# Mutants of a minibinder against a PemK/MazF family toxin

The target is a bacterial PemK/MazF family toxin from a type II toxin-antitoxin system.

Target sequence: MRRGEVWWAELPQPAGRRPVVLLSRDAAYKVRTSVTVGLITRTMRAIPVEAPLSTKDGMSQQCVANLDDILTIPKTRLVERITTLSSQKMSAIGKAIFFALDLKP

Starting binder sequence: GAEERLRRYRELMDWLSALIDILSPVGSEAFRELVRLFMELKKADPKSEEFRELRRRIREAVLKVMAEMERREAQ

Folding the sequences together gives this model.
């Protein structure tokens, strides 16, 4: 597990099985029981808190990493790796995180 | 309620931690200031004016570090 990997995660209902992007630093996956992830969804609003992903990134379809929805979940909820995002895509995710922080109360 | 405030606080801390991790290769004075401000934010009462001011200062520090990161990537 590394930052920038996309995994299937088993989340509590109603979310269920969802793709997530790993956001924690690489060392955390060796020593922590829980990691920070961003939810990936097909509902695209084209707003600054969303980072678009596509088949070019290794996803099965067009979707977004929604940085309004970051979670800390147990590593045991991560089931199967889908892809690894480029450093350029991770920088875009960082910008979306910044906008999400600017909008939160 | 109290549970919602705690959840929002944890989300903010997770976001800032993730963003700081993404920015950590820069290693500049602006980045060190960002880390200091984050440490202060952890100590502050989330309802306080101090907390709001720390968020604003963190925003400014992040902008500086992001600009530094972009310059390094262009070299």
């Amino acid at each position: 597990m590394r930052r920038g990997e996309v995994w299937w995660a088993e989340l509590p209902q109603p979310a269920g099985r969802r793709p997530v992007v790993l956001l924690s630093r690489d060392a955390a996956y060796k020593v922590r029981t829980s990691v920070t992830v961003g939810l990936i969804t097909r509902t695209m609003r084209a707003i600054p808190v969303e980072a678009p992903l596509s088949t070019k990134d290794g996803m099965s379809q067009q979707c977004v990493a929604n940085l309004d929805d970051i979670l800390t979940i147990p590593k045991t909820r991560l089931v199967e790796r889908i892809t690894t995002l480029s450093s350029q895509k991770m920088s875009a995710i960082g910008k979306a995180i910044f906008f999400a922080l600017d909008l939160k109360p | 309620g109290a549970e919602e405030r705690l959840r929002r606080y944890r989300e903010l801390m997770d976001w800032l931690s993730a963003l700081i991790d993404i920015l950590s290769p820069v290693g500049s004075e602006a980045f060190r200031e960002l880390v200091r401000l984050f440490m202060e934010l952890k100590k502050a009462d989330p309802k306080s004016e101090e907390f709001r001011e720390l968020r604003r200062r963190i925003r400014e520090a992040v902008l500086k570090v992001m600009a530094e990161m972009e310059r390094r990537e262009a070299q």

Nothing here is measured; every structure and every effect on binding is a prediction.

## Mutant 1: p.Leu19Trp and p.Arg55Tyr

In the starting binder, Leu19 on helix 1 lies against target Gly94, Ile97 and Phe98, while Arg55 on helix 3 hydrogen-bonds to the target backbone at Leu101, Lys104 and Pro105. Once p.Leu19Trp and p.Arg55Tyr are made, the binder is predicted to grip more loosely than the starting design, which remains the running best. No reliable pose emerges. Tryptophan may crowd the target helix, but the two mutations cannot be judged separately.

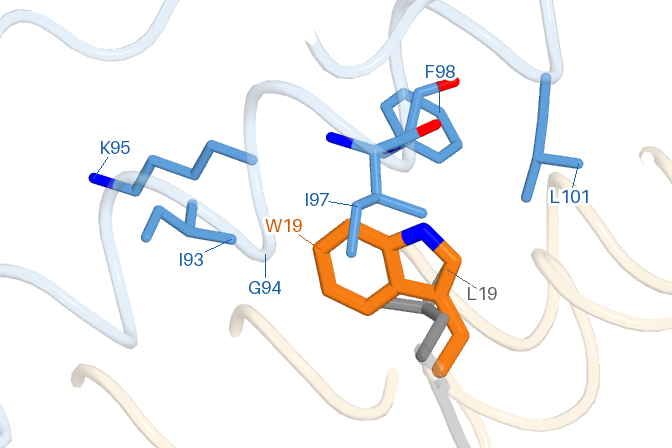
The p.Leu19Trp variant is laid onto the earlier pose, with the old side chain gray, the new one orange and target residues, including Gly94, Ile97 and Phe98, blue. Each close-up shows one of several predicted models, with close polar atoms joined by dashes; some don't hold up in repeat predictions, and the text doesn't count them.

## Mutant 2: p.Arg55Trp

Binder Arg55, with its hydrogen bonds to the target's C-terminal backbone, now changes alone, to tryptophan. Predicted affinity shows no real departure from the running best, and arginine stays. Trp55 rests against target Leu101, so either that packing offsets the lost bonds or they contribute little.

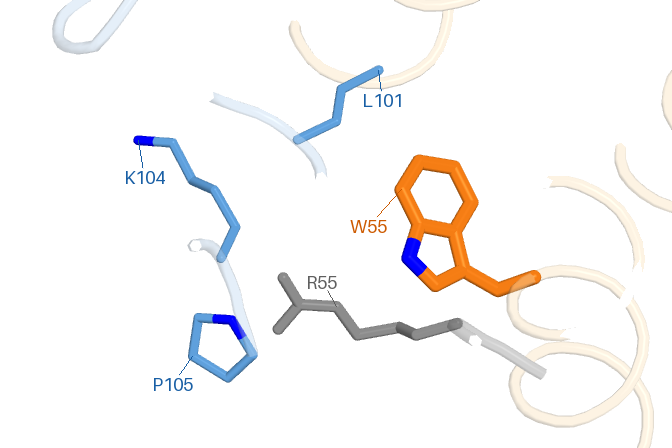
The p.Arg55Trp site is shown with target Leu101, Lys104 and Pro105.

## Mutant 3: p.Trp15Val

Trp15, on binder helix 1, hydrogen-bonds to the backbone of target Leu67 and touches target Asp68, Ile70, Ile97, Ala100, Leu101 and Lys104. Placing valine in this part of the binding region is predicted to favor binding, and the mutant becomes the running best.

Val15 keeps only target Ile70 and Leu101, but binder Arg7 now meets target Thr72, and binder Glu11 reaches target Ile70 and bonds to the Thr72 backbone. Removing the bulky indole probably lets the helix settle more comfortably.

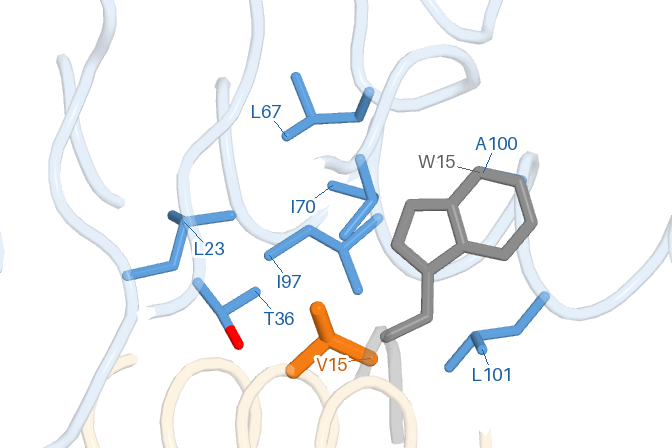
The p.Trp15Val site is shown with target Leu67, Ile70, Ile97 and Leu101.

## Mutant 4: p.Asp14Leu

In the running best, binder Asp14 hydrogen-bonds to target Ser24 and Thr36 and forms a salt bridge with target Arg32. Should p.Asp14Leu be made, recognition of the target is expected to deteriorate, so the running best stands.

Leu14 lies against target Thr36, Ile70 and Leu71, and the pose shifts. Binder Glu11 pairs with target Lys104, but the contacts it and Arg7 had just gained disappear. In this setting, the new packing apparently fails to repay the lost polar bonds.

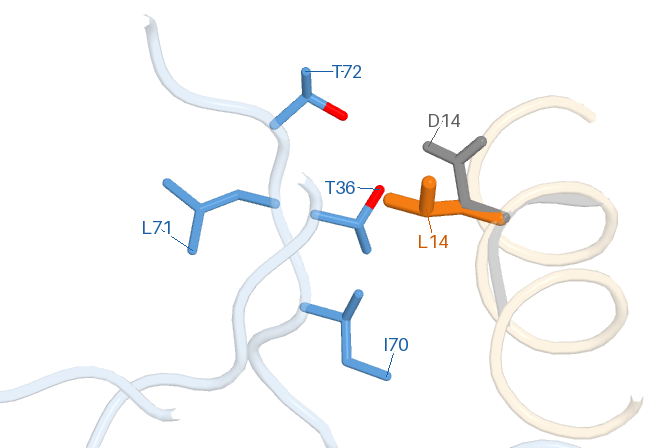
The p.Asp14Leu site is shown near target Thr36, Ile70 and Leu71, with the old binder laid onto the new pose.

## Mutant 5: p.Arg59Lys

Arg59, on binder helix 3, leans on target Phe98 and forms a salt bridge with target Asp102. With p.Arg59Lys in place, computed binding is about the same as for the running best, and the mutation is left out. Lysine only grazes both partners, suggesting that this salt bridge adds little.

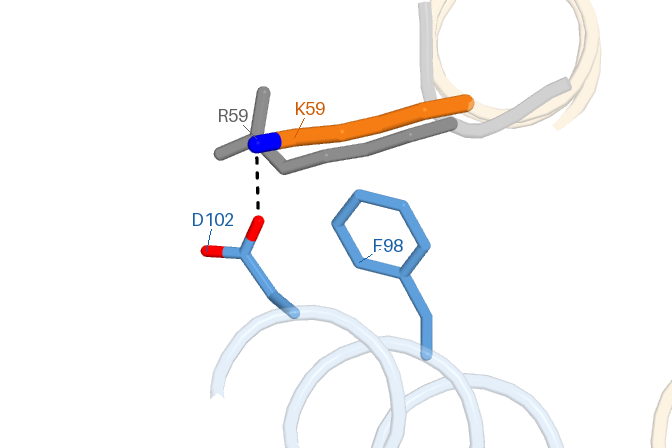
The p.Arg59Lys site is shown with target Phe98 and Asp102.

## Mutant 6: p.Val15Lys

Binder Val15 touches target Ile70 and Leu101. Once p.Val15Lys is made, the binder is predicted to grip more tightly, and this becomes the running best.

Lys15 keeps both contacts, adds target Ala100 and forms a salt bridge with target Asp68. Lysine seems well matched here, with methylene groups to cross the hydrophobic surface and a charged tip for the carboxylate. The pose also shifts: binder Ala18 meets target Leu23 and binder Asp21 gains contacts with target Arg3 and Arg25, while binder Arg7 and Glu11 release their hold around target Thr72.

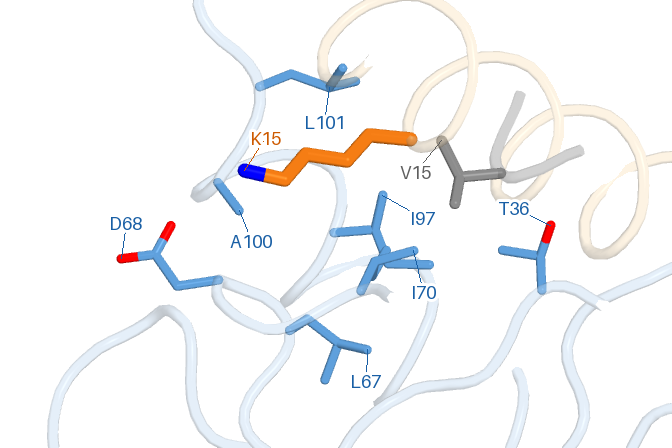
The p.Val15Lys site is shown with target Asp68, Ile70, Ala100 and Leu101.

## Mutant 7: p.Asp14Leu

The p.Asp14Leu mutation returns, now beside binder Lys15 and in a pose where Asp14 only brushes target Thr72. Predicted affinity improves over the running best, and the mutation is carried forward.

Leu14 meets target Thr36, Ile70 and Leu71, just as in mutant 4. The likely difference is what it replaces: that aspartate held a polar network, whereas this one has almost nothing to lose. The value of a mutation can depend on its neighbors and the pose they set.

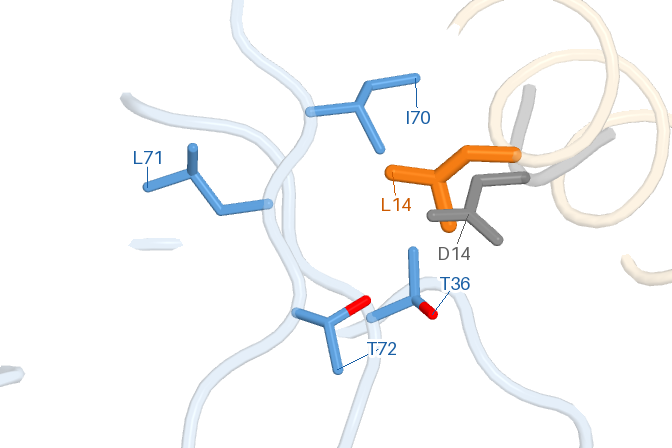
The p.Asp14Leu site is shown with target Thr36, Ile70, Leu71 and Thr72.

## Mutant 8: p.Lys15Arg

Binder Lys15 pairs with target Asp68 and runs along target Ile70, Ala100 and Leu101. Arginine at this position disfavors binding in the model, so lysine stays. Arg15 retains the salt bridge and packing, and even adds hydrogen bonds to the target backbone at Asp68 and Ala100. These contacts do not explain the decline.

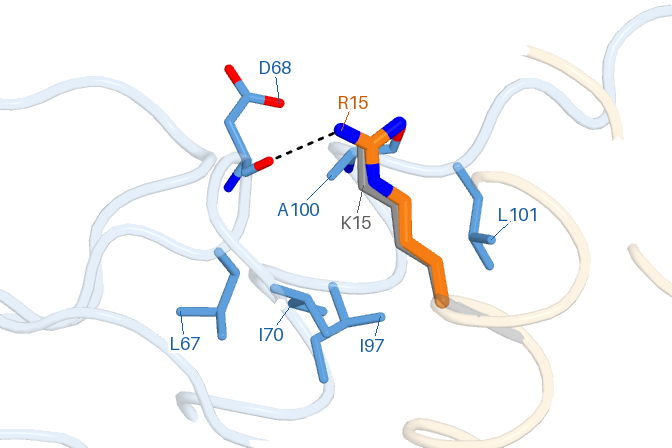
The p.Lys15Arg site is shown with target Asp68, Ile70, Ala100 and Leu101.

## Mutant 9: p.Arg52Ala

Arg52, on binder helix 3, makes glancing contact with target Pro105. Should p.Arg52Ala be made, recognition is predicted to continue essentially unaltered, and the running best is kept. Ala52 has no lasting contact with the target, consistent with a peripheral position.

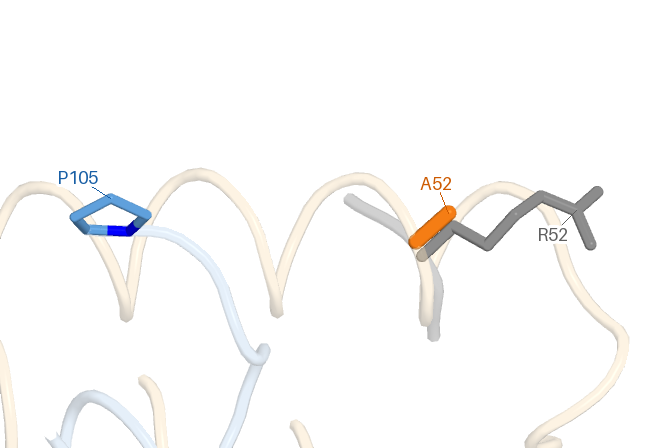
The p.Arg52Ala site is shown with target Pro105.

## Mutant 10: p.Leu14Ala

Binder Leu14 covers target Thr36, Ile70 and Leu71. With p.Leu14Ala in place, modelled binding is weaker than for the running best, which keeps its leucine. Alanine makes no persistent contact with this patch. The gain in mutant 7 therefore probably reflects leucine's packing, beyond simple removal of a charge.

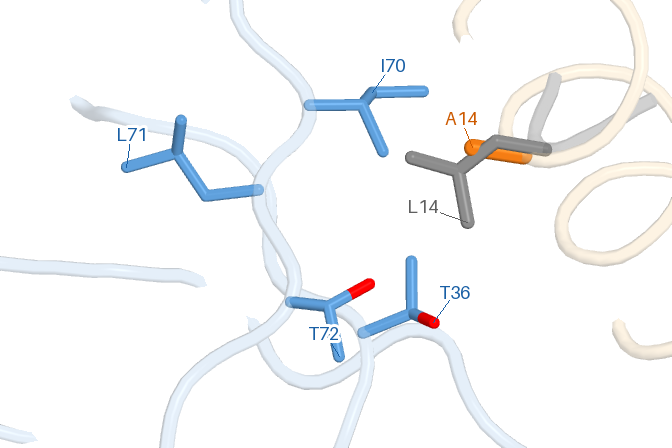
The p.Leu14Ala site is shown with target Thr36, Ile70 and Leu71.

## Mutant 11: p.Ser24Glu and p.Val62Ile

Binder Ser24, on helix 1, scarcely reaches target Arg3, and binder Val62, on helix 3, sits against target Phe98. Once p.Ser24Glu and p.Val62Ile are made, the binder is expected to grip more tightly, and both join the running best.

Glu24 forms a salt bridge with target Arg3, which binder Pro25 now also touches. Ile62 presents a slightly larger hydrophobic surface to target Phe98. Either mutation could account for the gain, and neither is tested alone.

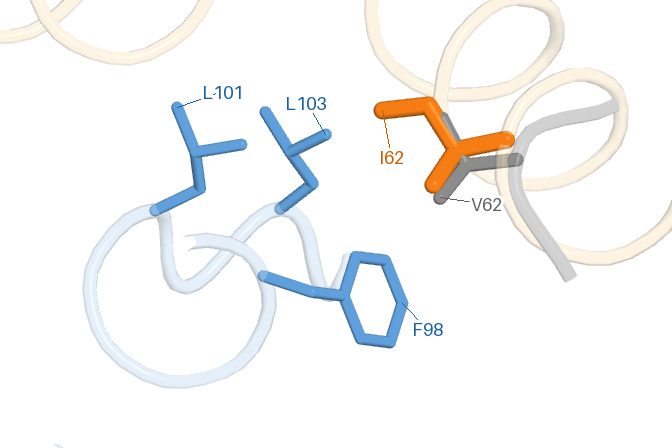
The p.Val62Ile site is shown with target Phe98, Leu101 and Leu103.

## Mutant 12: p.Lys15Met and p.Ile22Asp

Binder Lys15 pairs with target Asp68 and touches Ala100 and Leu101 on the target helix, while binder Ile22 covers target Met90 and Gly94. For p.Lys15Met with p.Ile22Asp, predicted affinity declines steeply from the running best, and neither is kept.

The complex cannot be modelled with confidence. Methionine cannot make the salt bridge, and aspartate would bring a charge onto a nonpolar surface; either or both may be responsible.

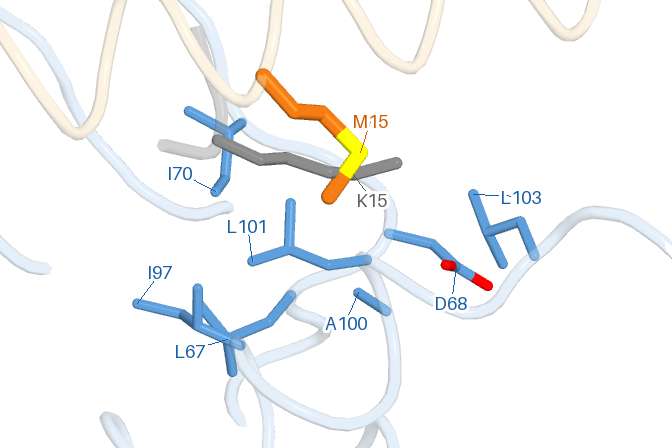
The p.Lys15Met site is shown with target Asp68, Ile70, Ala100 and Leu101.

## Mutant 13: p.Leu12Trp

Leu12, on binder helix 1, lies just within reach of target Leu101 and Leu103. Tryptophan here has a neutral influence on predicted binding and is not adopted. Trp12 rests on target Leu101 and hydrogen-bonds to its backbone, while binder Leu14, Lys15 and Leu19 pick up further packing. The contacts leave it unclear why no benefit follows.

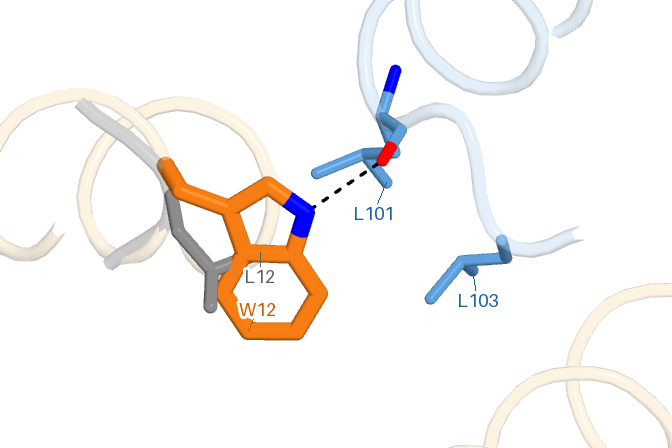
The p.Leu12Trp site is shown with target Leu101 and Leu103.

## Mutant 14: p.Met66Leu

Met66, on binder helix 3, lies against target Lys95 and Phe98. Should p.Met66Leu be made, recognition is expected to stay much the same, so methionine remains. Leu66 touches the same partners, suggesting that either hydrophobic side chain serves.

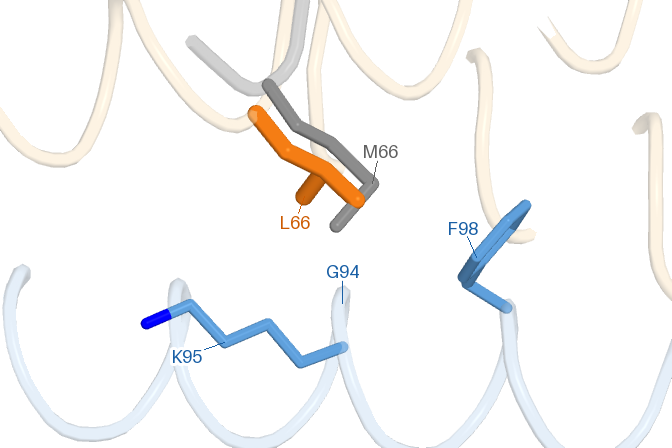
The p.Met66Leu site is shown with target Gly94, Lys95 and Phe98.

## Mutant 15: p.Ile62Lys

Binder Ile62 contacts target Phe98. With p.Ile62Lys in place, predicted binding is far weaker than for the running best, and isoleucine stays. There is no dependable pose to inspect, but since valine and isoleucine both fit here, the cost of burying a charge is a plausible cause.

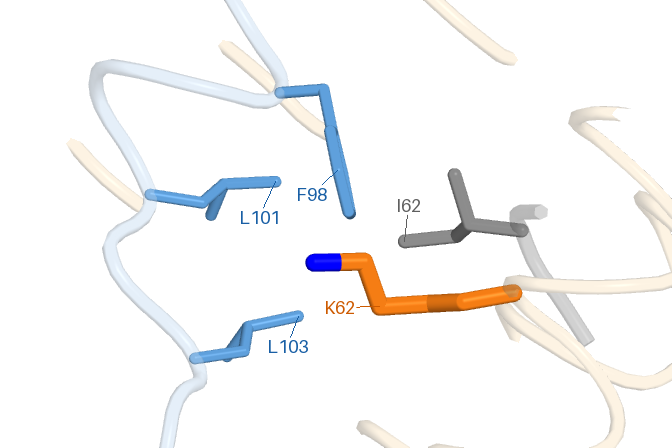
The p.Ile62Lys variant is laid onto the earlier pose beside target Phe98, Leu101 and Leu103.

## Mutant 16: p.Leu19Asn

Binder Leu19 sits over target Gly94 and Phe98. Once p.Leu19Asn is made, the binder is predicted to grip far more loosely, and the running best is unchanged. The mutant's placement is uncertain. Leucine probably fills the hollow that glycine leaves beside the aromatic ring, where a polar amide would shed water without finding good hydrogen-bond partners.

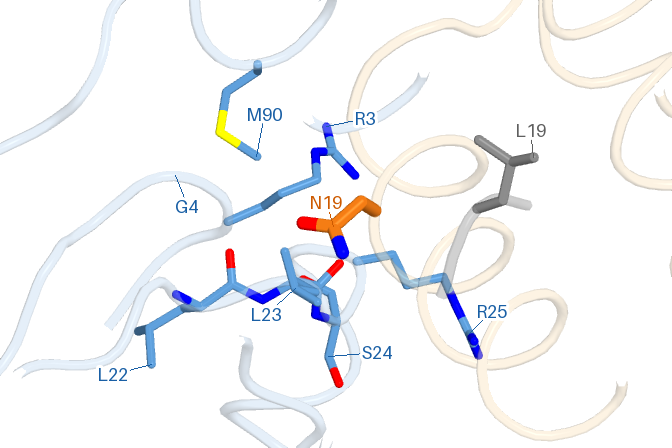
The p.Leu19Asn variant is laid onto the earlier pose, with target Arg3, Leu23, Arg25 and Met90 among the residues drawn.

## The final design and what the target wants

The overall best is mutant 11, which differs from the start by p.Asp14Leu, p.Trp15Lys, p.Ser24Glu and p.Val62Ile. It is predicted to bind far better than the starting design, with a confidently modelled interface.

Final binder sequence: GAEERLRRYRELMLKLSALIDILEPVGSEAFRELVRLFMELKKADPKSEEFRELRRRIREAILKVMAEMERREAQ

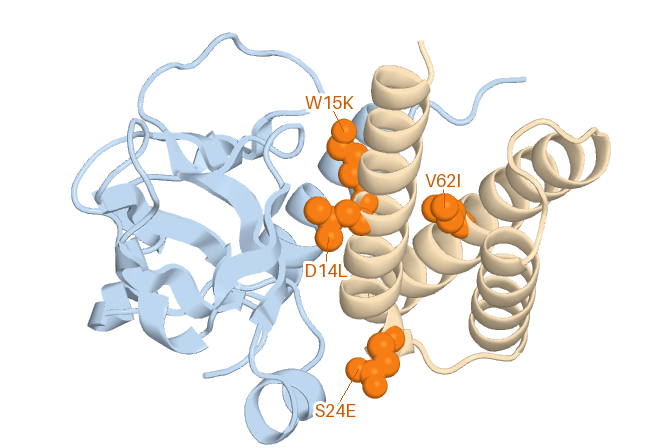
The final complex is shown with the target pale blue, the binder pale orange and the side chains that differ from the start as orange spheres.

The predictions favor a hydrophobic face against the target helix from Met90 to Leu101. Binder Leu16, Leu19 and Ile22 line that helix, while binder Ile62, Leu63 and Met66 gather around target Phe98. Medium-sized aliphatic side chains suit positions 19 and 62, and leucine does about as well as methionine at 66.

Around this core, they favor lysine at binder position 15, facing target Asp68, and, once that lysine is present, leucine at 14 against target Ile70. Acidic binder residues meet the basic rim: Asp21 and Glu24 engage target Arg25 and Arg3, and Glu70 pairs with target Lys95, although their individual contributions are untested.

The predictions argue most strongly against asparagine at binder position 19, lysine at 62, and methionine at 15 combined with aspartate at 22. They also disfavor tryptophan or arginine at 15 and alanine at 14. The single mutations at 12, 52, 55 and 59 change little, so gaining or losing a contact there is a poor guide to predicted affinity.